Researcher: The target is mRNA-decapping enzyme 1B from Fistulifera solaris.

Target sequence: MNSELSSNDNAALQAHRKQANLKLLQRTCRPTINDITVSATHGVLYEYRSSWHKTTQEGTLFVVQEEDSTASLILLNRHSTENFEVHPLTPDFQVQQQAPYLMFKHEDRVWGIYFPIHEEQQAVFDGLQRVVQQLRMNASATMNNTIGSTHTTTTVATTHTVSTPTTPSTPILPGVALDKKAMQLALLSLMQDDRFLTLLHQQYLKVMRTKAAAAASPSPSASEK

Starting minibinder sequence: SNFFFFFMSDLDNPEVRDIAIQTAKEVIEMAEEAEASGDEDAEGTFSPEQVEIARRIYNSLRQ

Computed backbone of the complex, before any changes:
Amino acid sequence: MNSELSSNDNAALQAHRKQANLKLLQRTCRPTINDITVSATHGVLYEYRSSWHKTTQEGTLFVVQEEDSTASLILLNRHSTENFEVHPLTPDFQVQQQAPYLMFKHEDRVWGIYFPIHEEQQAVFDGLQRVVQQLRMNASATMNNTIGSTHTTTTVATTHTVSTPTTPSTPILPGVALDKKAMQLALLSLMQDDRFLTLLHQQYLKVMRTKAAAAASPSPSASEK
Amino acid sequence: SNFFFFFMSDLDNPEVRDIAIQTAKEVIEMAEEAEASGDEDAEGTFSPEQVEIARRIYNSLRQ
């Protein structure tokens, strides 16, 4: 038996599968989809509303490129024709990885995708980060051309006065109330620290205990008689 | 377990706001206790940058 597959044979099989999936996406979603950056065989969509809820949407997940240098995230629902999409992905799209989950915000809602296969979860995360980074680089290049001269160095003006709390890597400080996006970034910054995550988890558990106690109040034991 | 998704949650959700408010408050109180005792090298203290971020979160969500 000829069991050694060359890398060329594997690449040809992947190209055929990719082309079949691309035709499916074009027919099912939009004919403007022209490439698949990465895919996963299965993902399950969750939504956060006061707690995490599994949605009815699960199936094959794709990160795609489209005309006009846009990109999208698509979950083809295995159970119905109603699919989930983030279209278009934007330069400020943020995804967090907490294996085996990816989490992100879209349209003022928080979503999570569970991946049964950890290698696929990692590949989708890496592919999504590459796409978003390219979108950021493209946006930055366009902004530089439009603005012209340049803003080069905010740091130069601030370095002088701010040997203090503000570093150039953390520009979240207008000193007044944070808007929703700035708040999210501030929380993400703190969540890099395991000690902050521990405190946060303790508060979450406290809220869950309070909800469990409230749900137990309506006396099931009263129904004995 | 559902905890891992909440940082991406809608901050208009009262549960998410309360969790964020109380956690930021704890960070601030730890920093104030460490400063008052002069023990700023204690394990578990947050950096000045982290404490400033926590103060802004706390103040913004409390209004």
């Amino acid at each position: 038996m000829n069991s050694e597959l060359s890398s060329n044979d594997n690449a040809a099989l992947q190209a055929h599968r990719k082309q079949a999936n691309l035709k499916l996406l074009q027919r099912t979603c939009r004919p403007t989809i022209n490439d698949i950056t990465v895919s996963a065989t299965h993902g399950v969509l969750y939504e956060y509303r006061s707690s995490w809820h599994k949605t009815t949407q699960e199936g094959t997940l794709f990160v795609v490129q489209e005309e006009d240098s846009t990109a999208s995230l698509i979950l083809l629902n295995r159970h119905s024709t109603e699919n989930f999409e983030v279209h278009p992905l934007t330069p400020d799209f943020q995804v967090q990885q907490q294996a085996p989950y990816l989490m992100f915000k879209h349209e003022d809602r928080v979503w999570g995708i569970y991946f049964p296969i950890h290698e696929e979860q990692q590949a989708v995360f890496d592919g999504l980060q590459r796409v978003v980074q390219q979108l950021r680089m493209n946006a930055s290049a366009t902004m530089n051309n439009t603005i012209g001269s340049t803003h080069t160095t905010t740091t130069v003006a601030t370095t002088h006065t701010v040997s203090t709390p503000t570093t150039p890597s953390t520009p979240i400080l207008p000193g007044v109330a944070l808007d929703k996006k700035a708040m999210q970034l501030a929380l993400l910054s703190l969540m890099q620290d395991d000690r902050f995550l521990t405190l946060l988890h303790q508060q979450y558990l406290k809220v869950m205990r309070t909800k469990a106690a409230a749900a137990a109040s309506p006396s099931p034991s009263a129904s004995e008689k | 377990s559902n905890f891992f998704f909440f940082f991406m949650s809608d901050l208009d959700n009262p549960e998410v706001r309360d969790i964020a408010i109380q956690t930021a408050k704890e960070v601030i109180e730890m920093a104030e206790e460490a400063e008052a005792s002069g023990d700023e090298d204690a394990e578990g203290t947050f950096s000045p940058e982290q404490v400033e971020i926590a103060r802004r979160i706390y103040n913004s969500l409390r209004q």

Modeller: All structures and outcomes here come from prediction, not from measured affinities.

Researcher: The first mutant changes binder aspartate 10 to tyrosine and arginine 56 to tryptophan. Asp10 has no steady partner, while Arg56 lies against target Leu173 and Leu178. How does it fare?

Modeller: It brings a large predicted loss, so the starting design remains the incumbent. No reliable binding position emerges. A rigid tryptophan may not fit where flexible arginine does, but either mutation could be responsible.

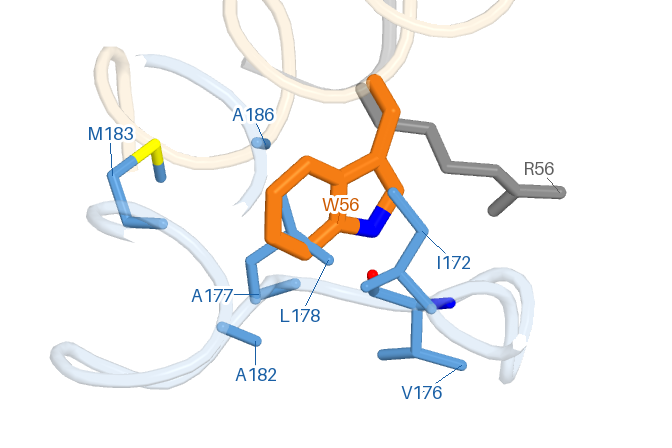
Binder arginine 56 to tryptophan, overlaid on the earlier pose near target Leu178 and Met183, with the old side chain gray, the new one orange and target residues blue. In every panel, a dashed line is a polar contact in that particular model; only those that persist from model to model count as bonds in the text.

Researcher: What about phenylalanine 3 to valine with isoleucine 57 to threonine? Phe3 rests on target Leu200, His201 and Tyr204, and Ile57 on Met183, Ala186 and Leu187.

Modeller: The pair is predicted to impair binding and is dropped. The binder shifts, Val3 moves to target Tyr48 and Val110, and Thr57 keeps only Leu187. Both side chains shrink and one turns polar, probably covering the hydrophobic surface less well.

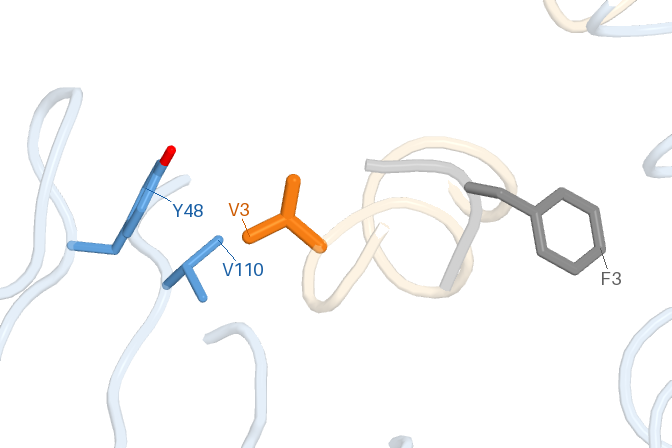
Binder phenylalanine 3 to valine, with target Tyr48 and Val110.

Researcher: And leucine 61 to histidine? The leucine touches target Met183.

Modeller: It scores level with the incumbent, which stays. His61 finds no steady partner, and in the shifted pose binder Ser60 loses its hydrogen bond to the backbone of target Leu178. Those contacts appear dispensable, or perhaps a new one between binder Phe5 and target Tyr46 compensates.

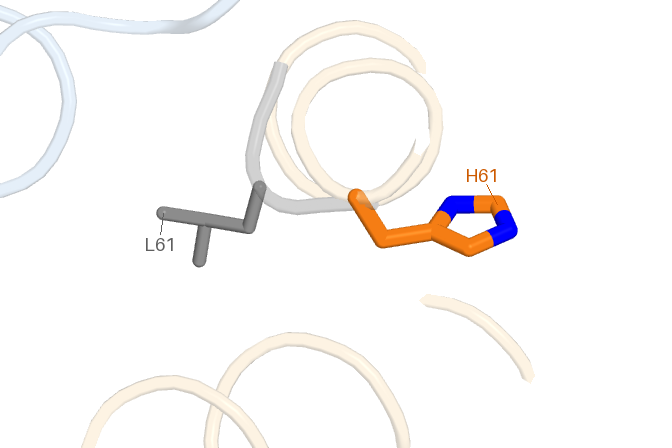
Binder leucine 61 to histidine, with no target residue near enough to draw.

Researcher: Binder Met8, in a loop, only grazes target Gln184. What does methionine 8 to leucine do?

Modeller: Predicted binding is essentially unchanged, and it is not kept. Leu8 makes a backbone hydrogen bond to Gln184 and meets target Leu188 and Met191, while binder Phe4 leaves target Gln98. The loop may simply be trading contacts.

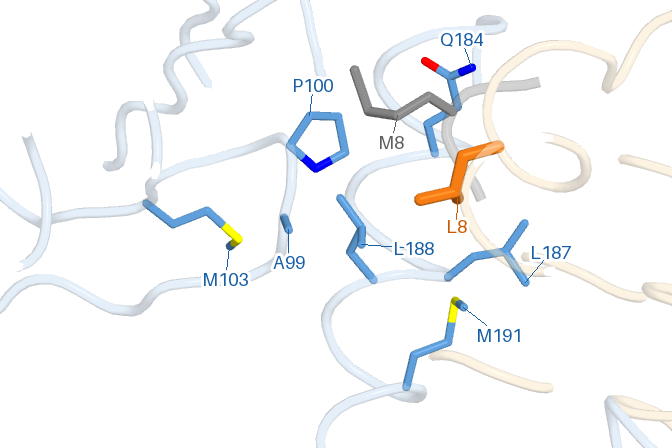
Binder methionine 8 to leucine, with target Gln184, Leu188 and Met191.

Researcher: Suppose we combine alanine 24 to leucine in the first helix and glutamate 49 to phenylalanine in the second. Neither old residue has a steady target contact.

Modeller: That mutant is expected to be a stronger binder and becomes the incumbent. The pose shifts, with Leu24 reaching target Phe196 and Phe49 settling against His42, Pro116 and Pro171. Leucine extends further than alanine, and an aromatic face suits histidine and proline rings. Both plausibly bury more surface, though this comparison cannot divide the credit.

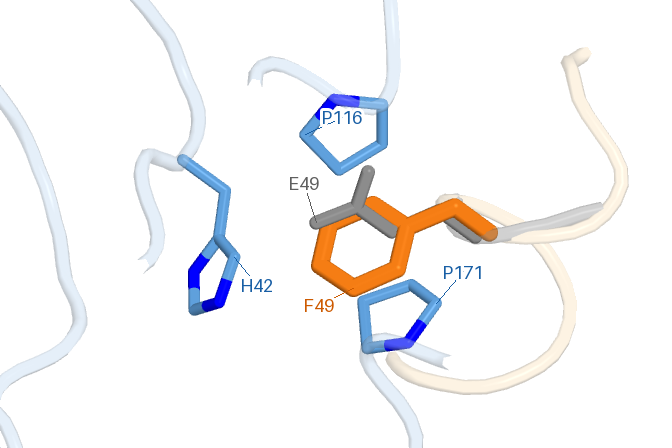
Binder glutamate 49 to phenylalanine, with target His42, Pro116 and Pro171.

Researcher: Next come glutamine 22 to glycine and glutamate 40 to tyrosine. Gln22 leans on target Gln203, and Glu40 sits in a loop with no regular partner.

Modeller: This scores below the incumbent and is set aside. The binder moves, Gly22 scarcely reaches Gln203, and Tyr40 engages nothing steadily. Glycine removes a side chain and can loosen a helix, but the tyrosine may also cost something.

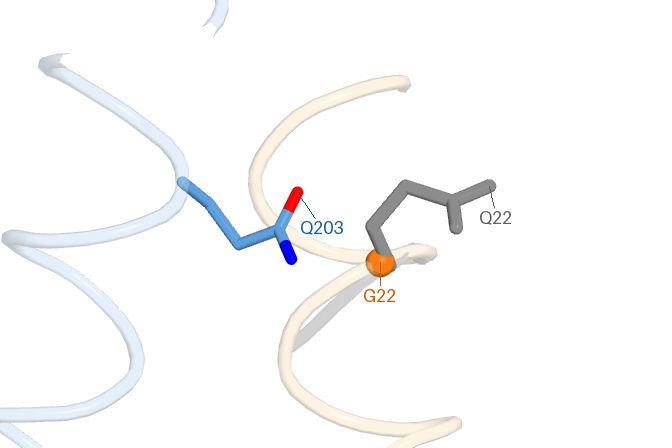
Binder glutamine 22 to glycine, with target Gln203.

Researcher: Binder Asp12 forms a salt bridge with target Lys180. How does aspartate 12 to asparagine compare?

Modeller: It is a predicted loss, so Asp12 stays. Asn12 only brushes Lys180, and as the pose changes binder Phe4 displaces Phe3 from target His201 and Tyr204. Asparagine is similar in size but neutral, suggesting that the charge helps anchor this loop.

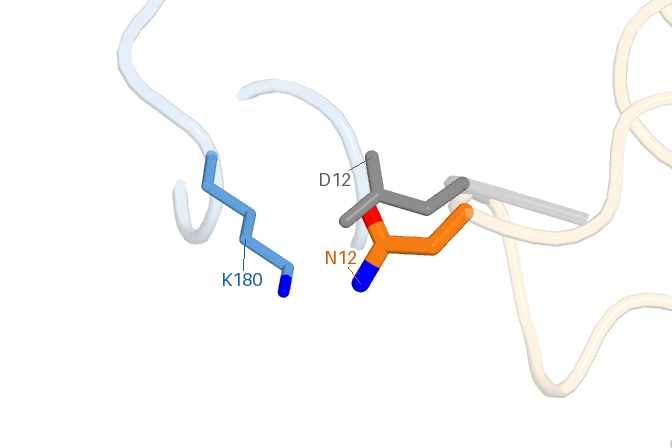
Binder aspartate 12 to asparagine, with target Lys180.

Researcher: What of glutamate 40 to tyrosine with glutamate 43 to alanine? Neither loop residue holds on to the target.

Modeller: Together they are predicted to impair binding, and neither is kept. The replacements also lack steady partners, yet the binder shifts and its Leu11 leaves target Gln184. Local contacts do not explain the result; removing negative charge might act indirectly.

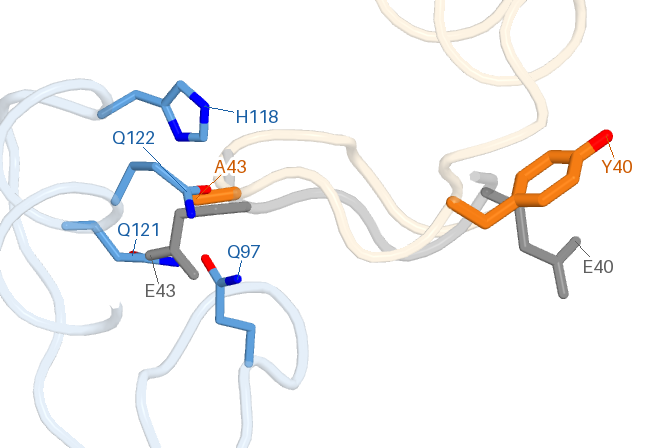
Binder glutamate 40 to tyrosine and glutamate 43 to alanine, with target Gln97, His118, Gln121 and Gln122.

Researcher: Consider phenylalanine 7 to tyrosine with threonine 23 to phenylalanine. Phe7 touches target Leu187, Met191 and Leu200, while Thr23 nestles against Phe196, Leu199 and Leu200.

Modeller: The mutant scores far below the incumbent and is discarded. The prediction settles on no trustworthy arrangement. A ring may overcrowd the space around position 23, or tyrosine's hydroxyl may sit badly among nonpolar neighbours; the effects cannot be separated.

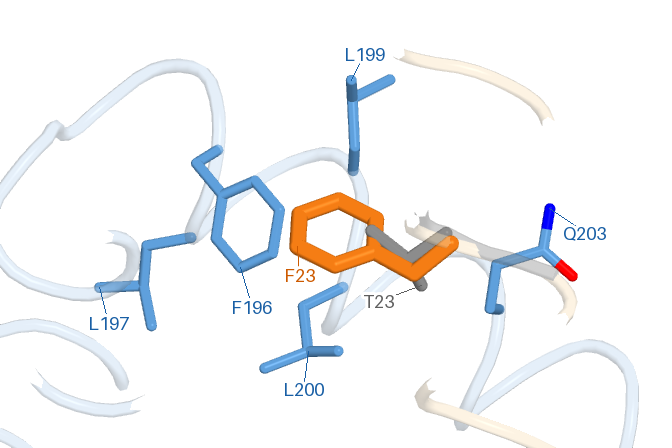
Binder threonine 23 to phenylalanine, overlaid on the earlier pose with target Phe196, Leu199 and Leu200.

Researcher: And aspartate 18 to glutamate? Asp18 makes only glancing contact with target Val207.

Modeller: A weaker binder is expected, so the incumbent stands. Glu18 has no steady partner, and the pose shifts, separating binder Leu11 from target Gln184 and binder Ser60 from target Met183. Other contacts form, leaving no clear explanation for the loss.

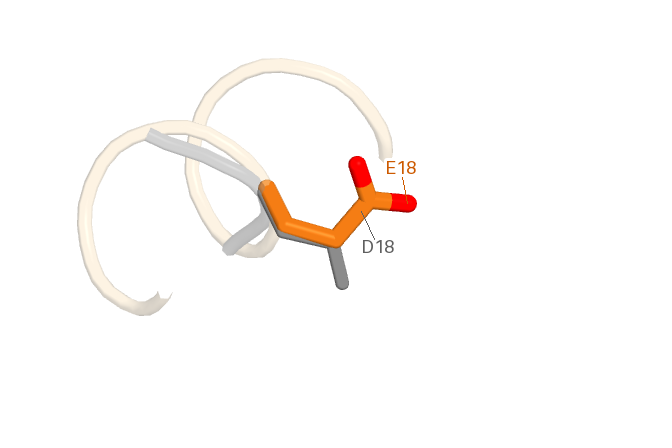
Binder aspartate 18 to glutamate, with no target residue within drawing range.

Researcher: In the second helix, Ile53 touches target Leu190. What happens with isoleucine 53 to leucine?

Modeller: It is predicted to improve binding and joins Leu24 and Phe49 in a new incumbent. Leu53 keeps Leu190 and adds target Ala186. Binder Arg56 regains target Leu178, although binder Phe7 leaves target Leu187 and Met191. Leucine branches further from the backbone than isoleucine, which probably fits this patch better and also suits a helix.

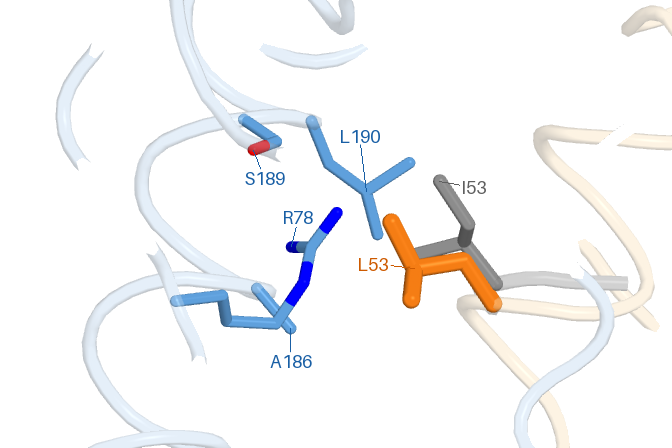
Binder isoleucine 53 to leucine, with target Ala186, Ser189 and Leu190.

Researcher: Phe7 now lacks a steady partner. How about phenylalanine 7 to methionine?

Modeller: The result is a predicted loss, and Phe7 remains. Met7 reaches target Tyr204, but the binder repositions: its Leu11 leaves target Met183 and Gln184, and its Phe49 leaves target His42. The phenylalanine may help shape the loop even without gripping the target.

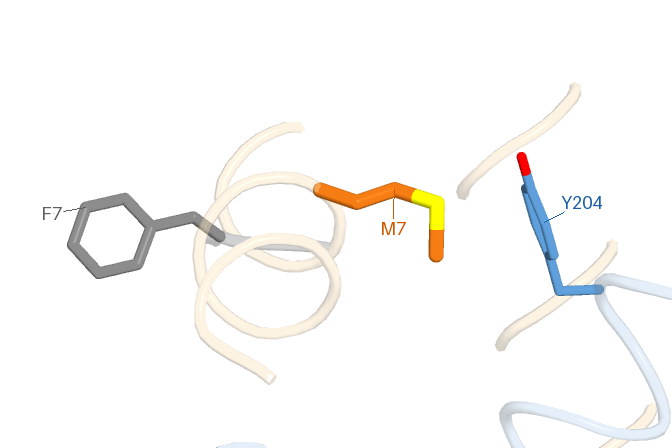
Binder phenylalanine 7 to methionine, with target Tyr204.

Researcher: Take threonine 45 to aspartate with arginine 56 to alanine. Thr45 skims target Arg195, while Arg56 hydrogen-bonds to the backbone of target Pro174 and lies along Leu178.

Modeller: This is expected to bind more weakly and is not carried forward. Asp45 makes a backbone hydrogen bond to Arg195, with no salt bridge evident. Ala56 loses the Pro174 bond and hardly reaches Leu178. Losing arginine's reach is a plausible cause, though the aspartate could contribute.

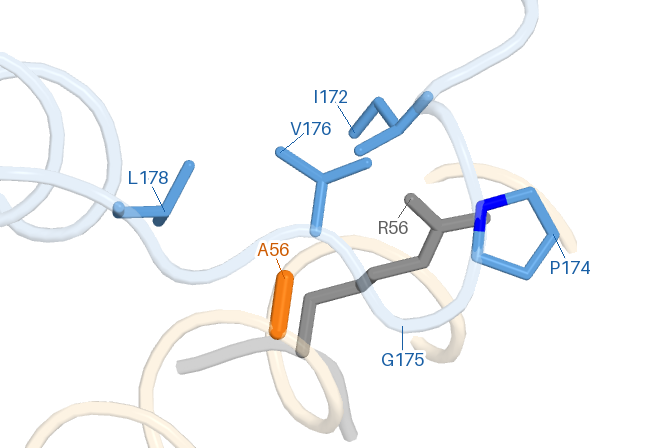
Binder arginine 56 to alanine, with target Pro174 and Leu178.

Researcher: Ile19 sits against target Gln203, Tyr204 and Val207. What does isoleucine 19 to methionine give?

Modeller: There is no appreciable predicted change, and Ile19 stays. Met19 keeps the same partners, so this site seems to accept either a branched or a flexible hydrophobic side chain.

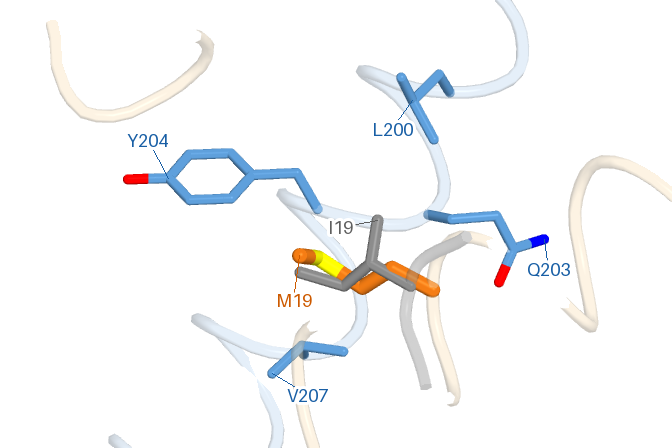
Binder isoleucine 19 to methionine, with target Gln203, Tyr204 and Val207.

Researcher: What if phenylalanine 7 to methionine accompanies glutamate 40 to tyrosine? Neither original residue is in steady contact.

Modeller: The combination scores below the incumbent and is dropped. Neither replacement finds a lasting partner. In the altered pose, binder Phe49 leaves target His42 and Pro116, and binder Gln50 leaves target Ile117. Met7 alone already brings a predicted loss, so Tyr40's share is unclear.

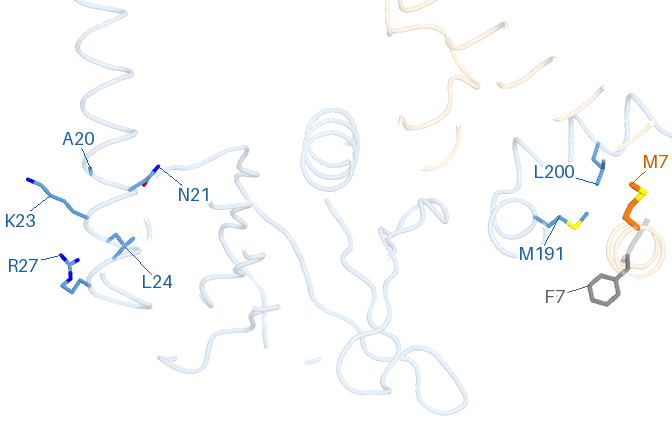
Binder phenylalanine 7 to methionine, with target Leu24, Arg27, Met191 and Leu200.

Researcher: And leucine 61 to phenylalanine, where the leucine rests on target Met183?

Modeller: The prediction is about even, so the incumbent is retained. Phe61 also rests on Met183. Given the similar result with histidine, this position near the binder's end appears tolerant.

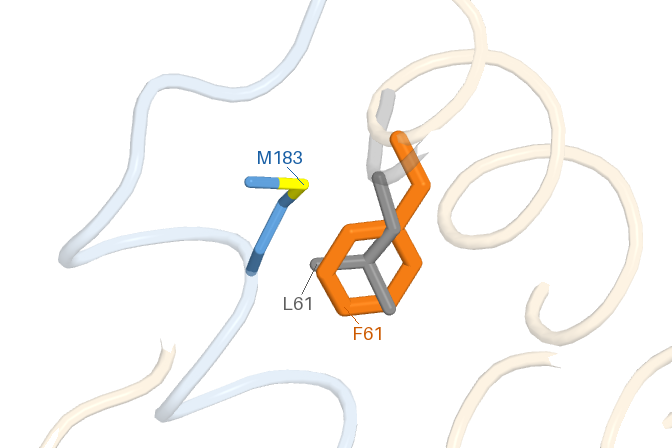
Binder leucine 61 to phenylalanine, with target Met183.

Researcher: Binder Leu24 touches target Phe196. What does leucine 24 to alanine do?

Modeller: The reversion is predicted to impair binding, so Leu24 stays. Ala24 has no steady contact, and a new one between binder Ala20 and target Leu187 apparently cannot compensate. This isolates a contribution from Leu24, probably through its reach to Phe196, while Phe49's own contribution remains unresolved.

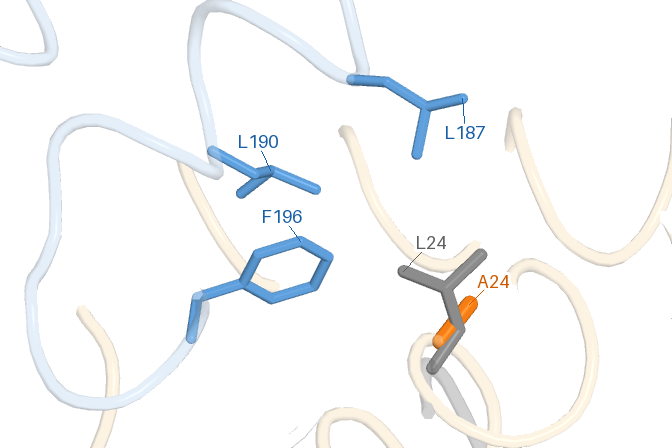
Binder leucine 24 to alanine, with target Leu187, Leu190 and Phe196.

Researcher: Which design comes out best?

Modeller: The one carrying alanine 24 to leucine, glutamate 49 to phenylalanine and isoleucine 53 to leucine. It shows a large predicted gain over the start, with a confidently modelled interface.

Final sequence: SNFFFFFMSDLDNPEVRDIAIQTLKEVIEMAEEAEASGDEDAEGTFSPFQVELARRIYNSLRQ

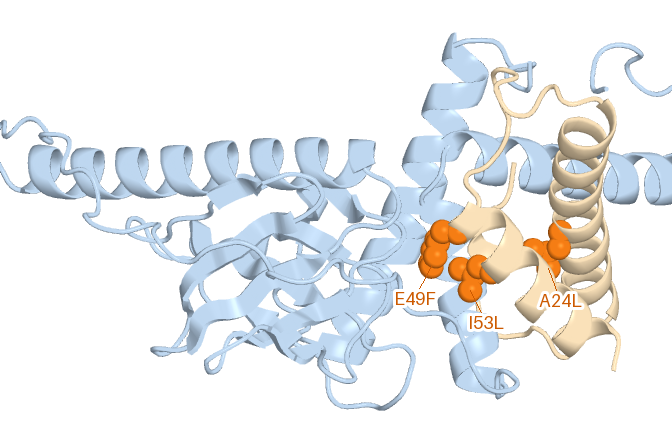
The final complex, with the target pale blue, the binder pale orange and side chains that differ from the start as orange spheres.

Researcher: What does this target want from a binder?

Modeller: The predictions favor well-fitted hydrophobic side chains against the target helices spanning Met183 to Val207. From the binder's first helix, Leu24 joins compact Thr23 and Val27 at target Phe196, as does Phe46 from the loop, while isoleucine or methionine at binder position 19 covers target Tyr204 and Val207. From the second helix, Leu53 meets target Ala186 and Leu190, Ile57 meets Ala186 and Leu187, and aromatic Phe49 extends to His42 and Pro116.

Polar contacts surround that core. The predictions favor a negative charge at binder position 12, facing target Lys180. The best design also pairs binder Glu15 with target Lys211, binder Gln50 with target Asp193, and binder Arg56 with the backbone of target Pro174. Binder positions 8 and 61 tolerate the replacements tried.

The single mutations to avoid in the binder are alanine at 24, asparagine at 12, methionine at 7 and glutamate at 18. Evidence from pairs only also cautions against bulky rings at 23 or 56, smaller residues at 3, 22, 56 or 57, and tyrosine at 40.